Client: The target is an Rha family transcriptional regulator from Pseudomonadota: MDDPNAIINKLGGTSAVAQIFNIKPGSVSEWRHTGIPPARLMYLRLAHPEIFSNVPTESKPRDRAASPA

The starting antibody Fv is: VH: QVQLVQSGAEVKKPGASVKVSCKAFGYTFTDYTMHWVRQAPGQGLEWVGWITLYVGITKYAQKFQGRVTMTRDTSISTAYMELSRLRSDDTAVYYCARPREQPEDGELDVWGQGTMVTVSS VL: DIQMTQSPSSVSASVGDRVTIACRASQDISDYLNWYQQRPGKAPQLLIYAADNLQSGVPSRFSGSGSGTDFTLTINSLQPEDFATYYCQQYDMVPFTFGGGTKLEIK

A model of the two together, with the target as the first chain:
């Protein structure tokens, strides 16, 4: 659903993303084929939500889900 | 036609600041990073830093950290580099440069014409 | 920082010669190396990217080779318009450092 190429390009490309995460560009280049690792993607959604917003996010509550109890 | 056009030459005194602009034409400005590279007279090239133009994330070479600020105004497709507390060894031509489309973005394909910044007493 | 060492710092050659320029990185940069040409008074132009890929519009007499730490730019059959300074640049990690340059002078 999330195109890794679109995400990487919006962040400024392979080298830019590699520098954001302090990793080698080859790792980010590989993500274009394998997808962005879930932990990295989770960080990007929190830090840069604007690159994921092509639809209003009204359906996703911003408050933490109520704790079980 | 893809093109980067920079602001004109500047003469500054030590301790002042300079802000160089770089206006992009012929492509979607926010799809790329913008890099800044300088060249002192008769010397080689030195990378200053980059800014991601969609989200505004910056990275600077350590020697400029604390003195350089890179910004952009997406409404006019223009990137800026501001260098403060200028010294005589900051005298250089400052280039903005855009990477190649898509695959490897550290490959600086399109260059501005350069802006000469002269710092003298 | 990754230090890029270029050699020679200058070379004089005749039209038609084959010229090689060396670039050495202080650590393994895989193939993340560019070559630029800069004519006097002009901005640099990208010639070779990712060590051995010719940029669009660059004449085929230019070629690059190498990986890891040792890289070479070769100009076959030197032409008068090749009179310029050549820079290598690594883009494996910031800061994206350049070599000191090689000035090519035509006799």
């Amino acid at each position: 659903m999330d195109d890794p190429n679109a995400i990487i390009n919006k962040l400024g490309g392979t080298s830019a993303v590699a520098q954001i995460f302090n990793i080698k560009p080859g790792s980010v280049s590989e993500w274009r084929h394998t997808g962005i690792p879930p932990a990295r993607l989770m960080y990007l959604r929190l830090a840069h939500p604007e690159i994921f917003s092509n639809v209003p996010t009204e359906s996703k509550p911003r408050d933490r889900a109520a704790s079980p109890a | 036609q893809v093109q980067l056009v920079q602001s004109g030459a500047e003469v500054k005194k030590p301790g002042a600041s300079v802000k160089v602009s770089c206006k992009a034409f012929g492509y979607t400005f926010t799809d790329y990073t913008m890099h800044w590279v300088r060249q002192a007279p008769g010397q080689g090239l030195e990378w200053v830093g980059w800014i991601t133009l969609y989200v505004g994330i910056t990275k600077y070479a350590q020697k400029f950290q604390g003195r350089v600020t890179m910004t952009r105004d997406t409404s006019i497709s223009t990137a800026y580099m501001e260098l403060s507390r200028l010294r005589s060894d900051d005298t250089a031509v400052y280039y903005c440069a855009r990477p190649r489309e898509q695959p490897e973005d550290g490959e600086l394909d399109v260059w501005g014409q350069g802006t000469m910044v002269t710092v003298s007493s | 920082d990754i230090q890029m060492t270029q050699s020679p710092s200058s070379v004089s050659a005749s039209v038609g010669d084959r010229v090689t320029i060396a670039c050495r990185a202080s650590q393994d940069i895989s193939d993340y190396l560019n070559w630029y040409q800069q004519r006097p008074g002009k901005a640099p132009q990208l010639l070779i990217y990712a060590a051995d890929n010719l940029q669009s519009g660059v004449p085929s007499r230019f070629s690059g080779s190498g990986s890891g730490t040792d890289f070479t730019l070769t100009i076959n059959s030197l032409q008068p318009e090749d009179f310029a300074t050549y820079y290598c640049q690594q883009y494996d990690m910031v800061p994206f450092t350049f070599g000191g340059g090689t000035k090519l002078e035509i006799k």

Consultant: All structures and effects discussed here come from computation rather than experiment.

Client: Numbering sequentially along the heavy chain (HC) and light chain (LC), would one expect HC Y32D+G106S to bind less well than the start?

Consultant: No, better binding is predicted. In CDR-H1, Y32 has no stable contact, whereas D32 forms a backbone-to-backbone hydrogen bond with target N9, and HC D31 settles against N9 too. The smaller side chain may let the loop approach. HC 106 only grazes target S15 either way, and HC D105 loses a hydrogen bond to S15. This round cannot separate the mutations, and both enter the parent sequence.

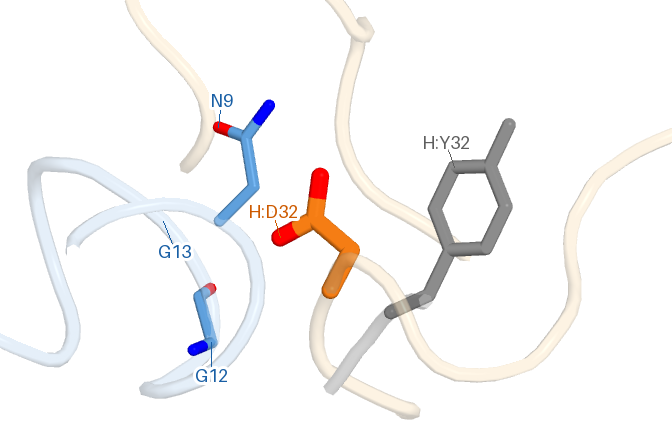
HC Y32D beside target N9, G12 and G13, with the old side chain gray, the new one orange and target residues blue. Dashes in these pictures mark polar contacts in a single prediction; only those that persist from model to model count as bonds in the text.

Client: Tell me whether HC Y54F + LC F96L affects binding.

Consultant: It doesn't appear to in the predictions, so the parent sequence stays. Without the hydroxyl, HC F54 in CDR-H2 loses the hydrogen bond to target E50's backbone, and it leaves I51 while still lying against K10 and E50. LC L96 scarcely reaches target Q19, where F96 packs. In the shifted pose, HC W50 gains a hydrogen bond to Q19, possibly offsetting the losses.

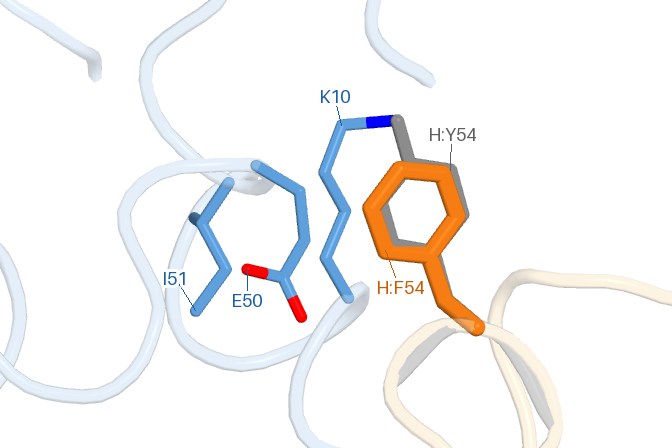
HC Y54F near target K10, E50 and I51, with the old binder overlaid on the new pose.

Client: If the antibody carried HC D105E, would predicted binding get stronger?

Consultant: No, predicted binding stays about the same, and the mutation is not kept. The longer acid in CDR-H3 gives up some contact with target T14 but retains the hydrogen bond to its backbone, the packing against G13 and the salt bridge to R32. A shift in pose seems to accommodate the extra length.

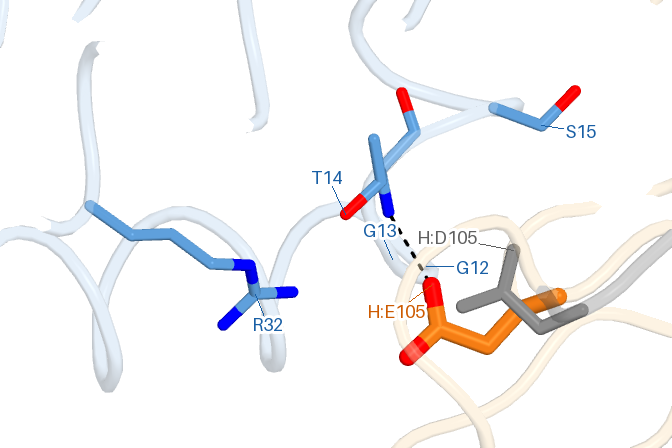
HC D105E near target G12, G13, T14, S15 and R32, with the old binder overlaid on the new pose.

Client: Is the HC Q102V variant predicted to bind less well than the parent sequence?

Consultant: No, it is predicted to bind better, and V102 joins the parent sequence. Neither side chain holds a steady target contact here, although HC T33 gains a hydrogen bond to target G12's backbone. A branched valine might restrict CDR-H3 helpfully, but its own contacts don't explain the gain.

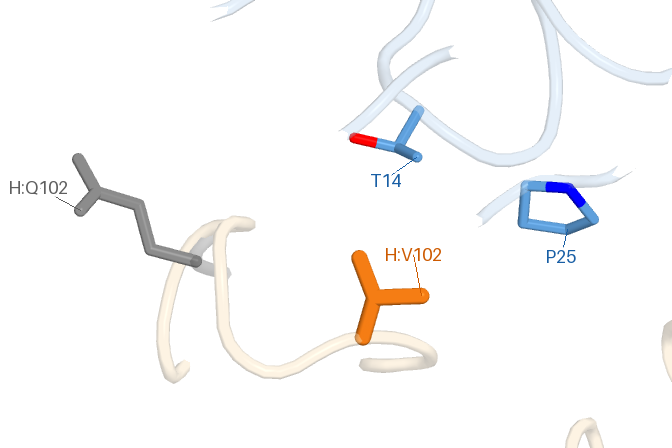
HC Q102V near target T14 and P25, with the old binder overlaid on the new pose.

Client: Does HC Y54R affect binding?

Consultant: It seems to: predicted binding weakens greatly, so the parent sequence stands. Tyrosine lies against target K10, E50 and I51 and hydrogen-bonds to the E50 backbone, while arginine keeps only K10. HC T52 also comes away from target G12. Trading the ring's contacts for a positive charge beside a lysine is plausibly costly in this setting.

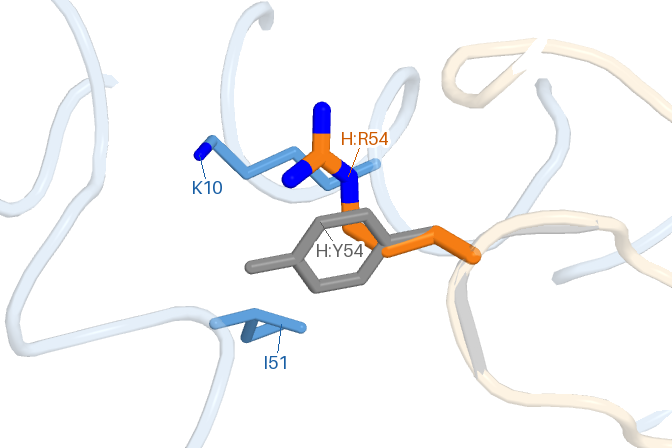
HC Y54R near target K10 and I51, with the old binder overlaid on the new pose.

Client: With HC Y54R+S106G + LC Y91L, would modelled binding get stronger?

Consultant: Yes, it is predicted to, and all three enter the parent sequence. HC R54 still contacts only target K10. HC G106 brushes target R62 and D63, where serine has no lasting contact, and LC L91 skims only P25, where tyrosine also skims S15 and Q19. The pose shifts, bringing HC E101 against target S15 and HC D105 onto G13 and the T14 backbone. Since Y54R alone fares badly, one or both smaller residues probably allow this reseating.

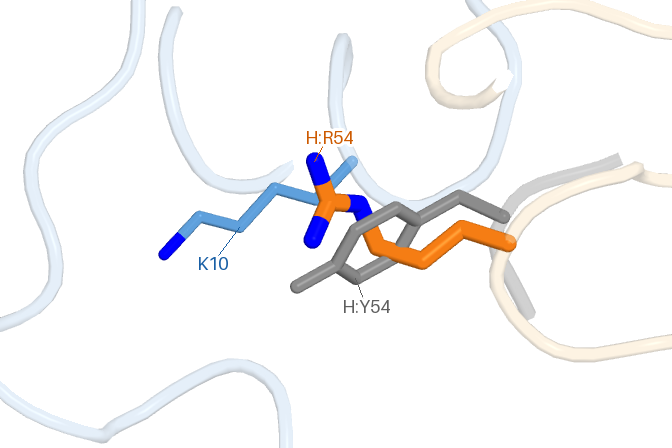
HC Y54R beside target K10, with the old binder overlaid on the new pose.

Client: Would one expect HC R98D to bind less well than the parent sequence?

Consultant: Yes, much weaker binding is predicted, so R98 stays. Neither residue engages the target from this spot at the base of CDR-H3, yet HC D105 loses its hydrogen bond to target S15's backbone. Reversing the charge may disturb the loop's support.

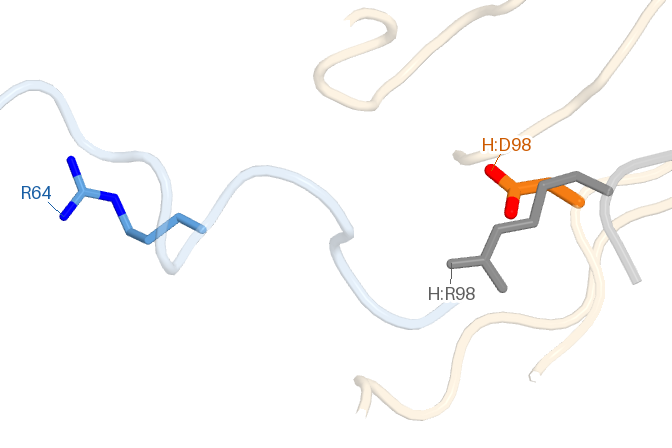
HC R98D with target R64.

Client: Tell me whether HC E107R changes binding.

Consultant: It seems to: modelled binding falls sharply, and the mutation is dropped. E107 only grazes target D63, and arginine finds no stable partner despite that nearby acid. As the pose moves, HC E101, V102 and E104 lose contacts with target S15, T14 and S29, respectively, which suggests a disturbance across CDR-H3.

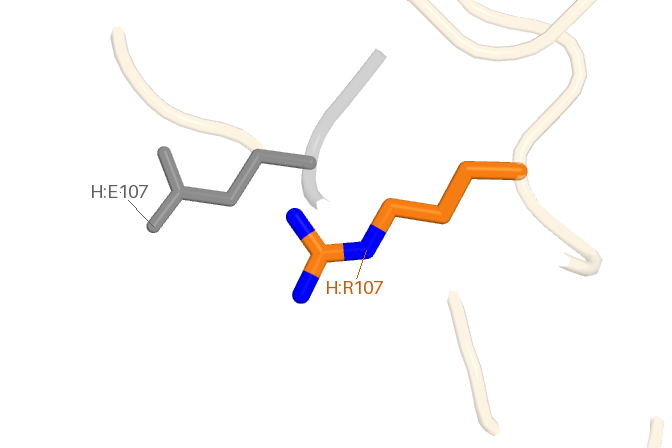
HC E107R, with the old binder overlaid on the new pose and no target residue close enough to draw.

Client: If the antibody carried HC D32Y, would it be expected to bind more strongly?

Consultant: No, predicted binding is far weaker, so D32 remains. Aspartate lightly touches target G12, while tyrosine makes no steady contact. The pose changes, and HC D31 leaves target N9, HC E101 leaves S15 and HC V102 leaves T14. This isolated reversal supports a role for D32, probably in positioning nearby residues.

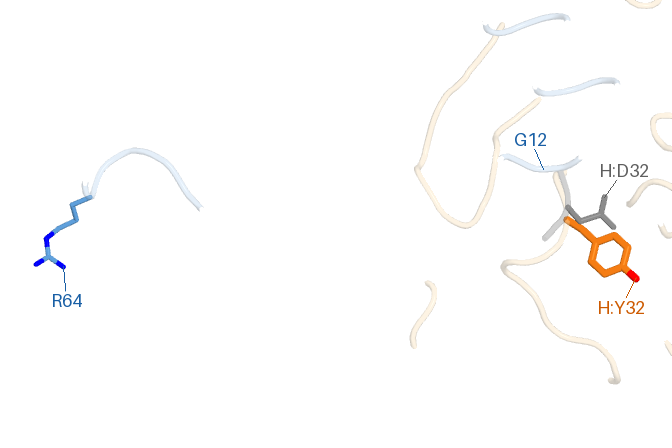
HC D32Y with target G12 and R64.

Client: Is weaker binding predicted for HC V55L + LC F96Y?

Consultant: Yes, much weaker binding is predicted, and neither is kept. HC L55 keeps valine's contact with target L11 and adds H48, while LC Y96 trades packing against Q19 for a hydrogen bond to S15. But the pose shifts, separating HC I57 from target H48 and costing HC E104 and D105 contacts with S29 and S15. Added bulk at either site may displace more useful interactions.

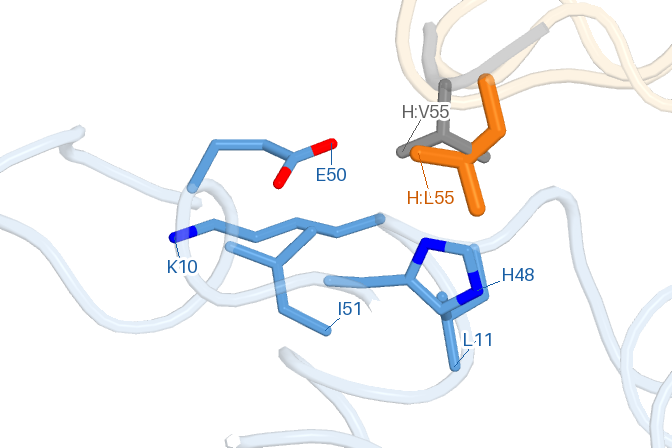
HC V55L among target K10, L11, H48, E50 and I51.

Client: Does HC V55G make a difference to binding?

Consultant: It seems to: predicted binding weakens severely, so V55 stays. Valine rests against target L11, and glycine would remove that hydrophobic contact and might loosen CDR-H2. The variant cannot be placed reliably, so this remains an inference.

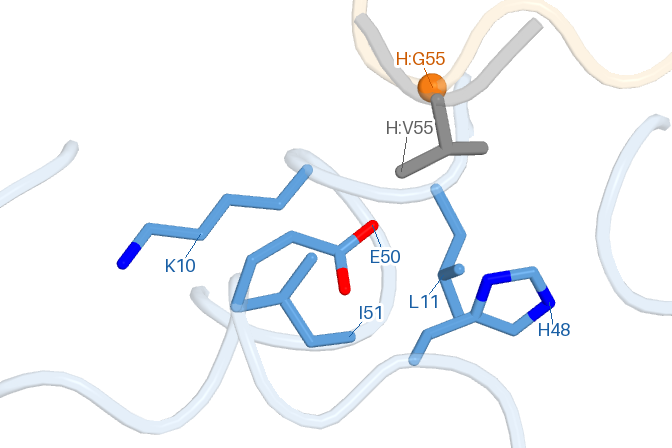
HC V55G overlaid on the earlier design's pose, near target K10, L11, H48, E50 and I51.

Client: Would HC W50L+E104D strengthen computed binding?

Consultant: No, a large loss is predicted, and the pair is discarded. In the parent sequence, HC W50 lies against target Q19 and HC E104 hydrogen-bonds to S29. Leucine offers less surface and aspartate less reach, but with no dependable structure, neither can be singled out.

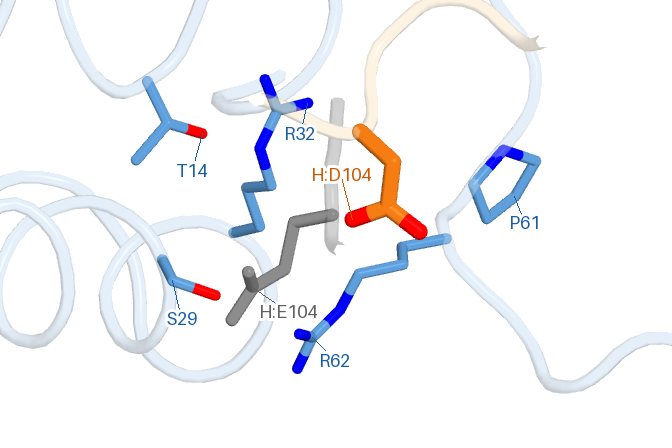
HC E104D with target T14, S29, R32, P61 and R62.

Client: Would one expect HC T33Y+K59T+L108V to bind less well?

Consultant: Yes, far weaker binding is predicted, and the parent sequence stands. There, HC T33 sits against target G12, HC K59 brushes Q19 and HC L108 has no stable contact. Tyrosine might crowd the close approach to G12, but the variant's pose is too uncertain to tell, and any of the three could contribute.

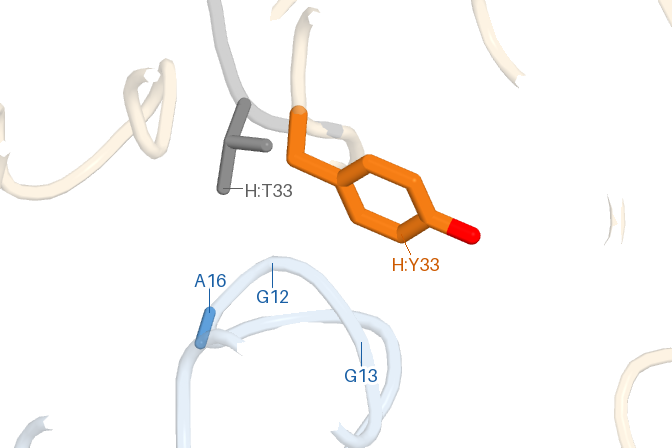
HC T33Y near target G12, G13 and A16.

Client: Tell me whether HC R98D+G106S + LC M93Y affects binding.

Consultant: It seems to: computed binding drops steeply, so none is retained. LC Y93 lies against target K24, where methionine only grazes Q19. HC S106 loses glycine's light touch on target R62 and D63, and HC 98 remains out of contact. HC D105 loses its bond to the S15 backbone, as with R98D alone, so that mutation may suffice to explain the result.

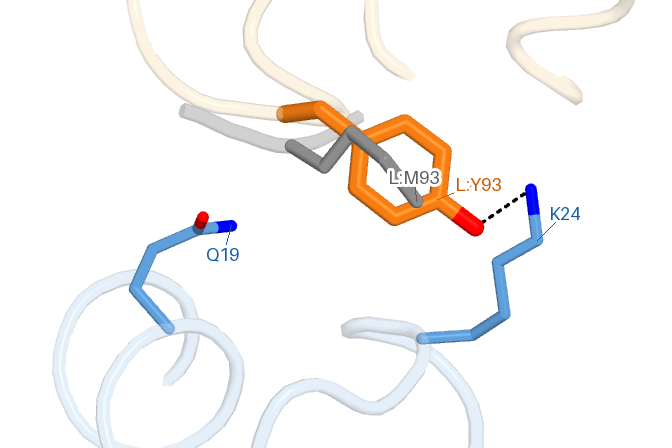
LC M93Y near target Q19 and K24.

Client: If the antibody carried HC R98W + LC D92N+F96N, would modelled binding get stronger?

Consultant: No, it is predicted to weaken greatly, and these are dropped. In CDR-L3, neutral N92 loses aspartate's salt bridge to target K24, while N96 replaces ring packing against Q19 with a hydrogen bond. HC W98, like arginine, has no steady target contact. The lost charge pair and altered CDR-H3 support are both plausible causes.

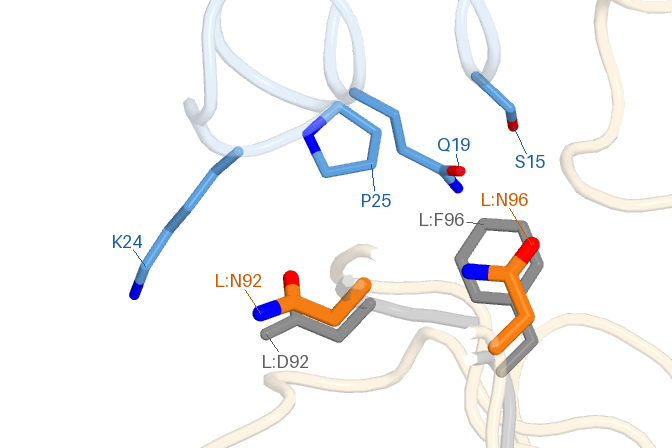
LC D92N+F96N near target S15, Q19, K24 and P25.

Client: Which design comes out best overall?

Consultant: The one from round six, carrying HC Y32D+Y54R+Q102V + LC Y91L, with HC 106 back to glycine. Its predicted binding is far better than the start's, with moderate confidence in the interface. Its sequence is: VH: QVQLVQSGAEVKKPGASVKVSCKAFGYTFTDDTMHWVRQAPGQGLEWVGWITLRVGITKYAQKFQGRVTMTRDTSISTAYMELSRLRSDDTAVYYCARPREVPEDGELDVWGQGTMVTVSS VL: DIQMTQSPSSVSASVGDRVTIACRASQDISDYLNWYQQRPGKAPQLLIYAADNLQSGVPSRFSGSGSGTDFTLTINSLQPEDFATYYCQQLDMVPFTFGGGTKLEIK

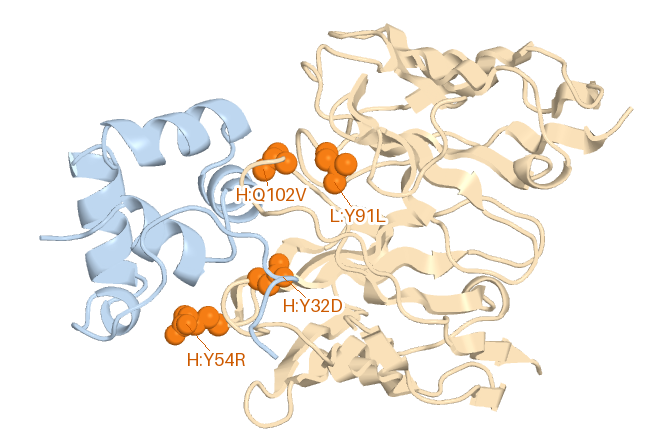
The final complex, with the target pale blue, the binder pale orange and side chains that differ from the start as orange spheres.

Client: What does this target want from a binder?

Consultant: The predictions favor acids facing its polar and basic groups: HC D105 at target G13 to S15 and R32, where glutamate also serves, HC E104 at S29, and LC D92 at K24. They favor snug packing from HC T33 at target G12, HC V55 at L11 and HC I57 at I20 and H48, with aromatic HC W50 and LC F96 at Q19 and LC Y32 at P25. Several of these preferences rest only on modelled contacts or combined mutations.

Single mutations support HC D32, R98, V102 and E107, perhaps for shaping the loops, and V102 ends up against target T14 and P25. HC R54 is favored only in the company of HC G106 and LC L91; otherwise an aromatic ring fares better. The predictions argue against reversing the charge at HC 98 or 107, restoring tyrosine at HC 32, or removing the side chain at HC 55.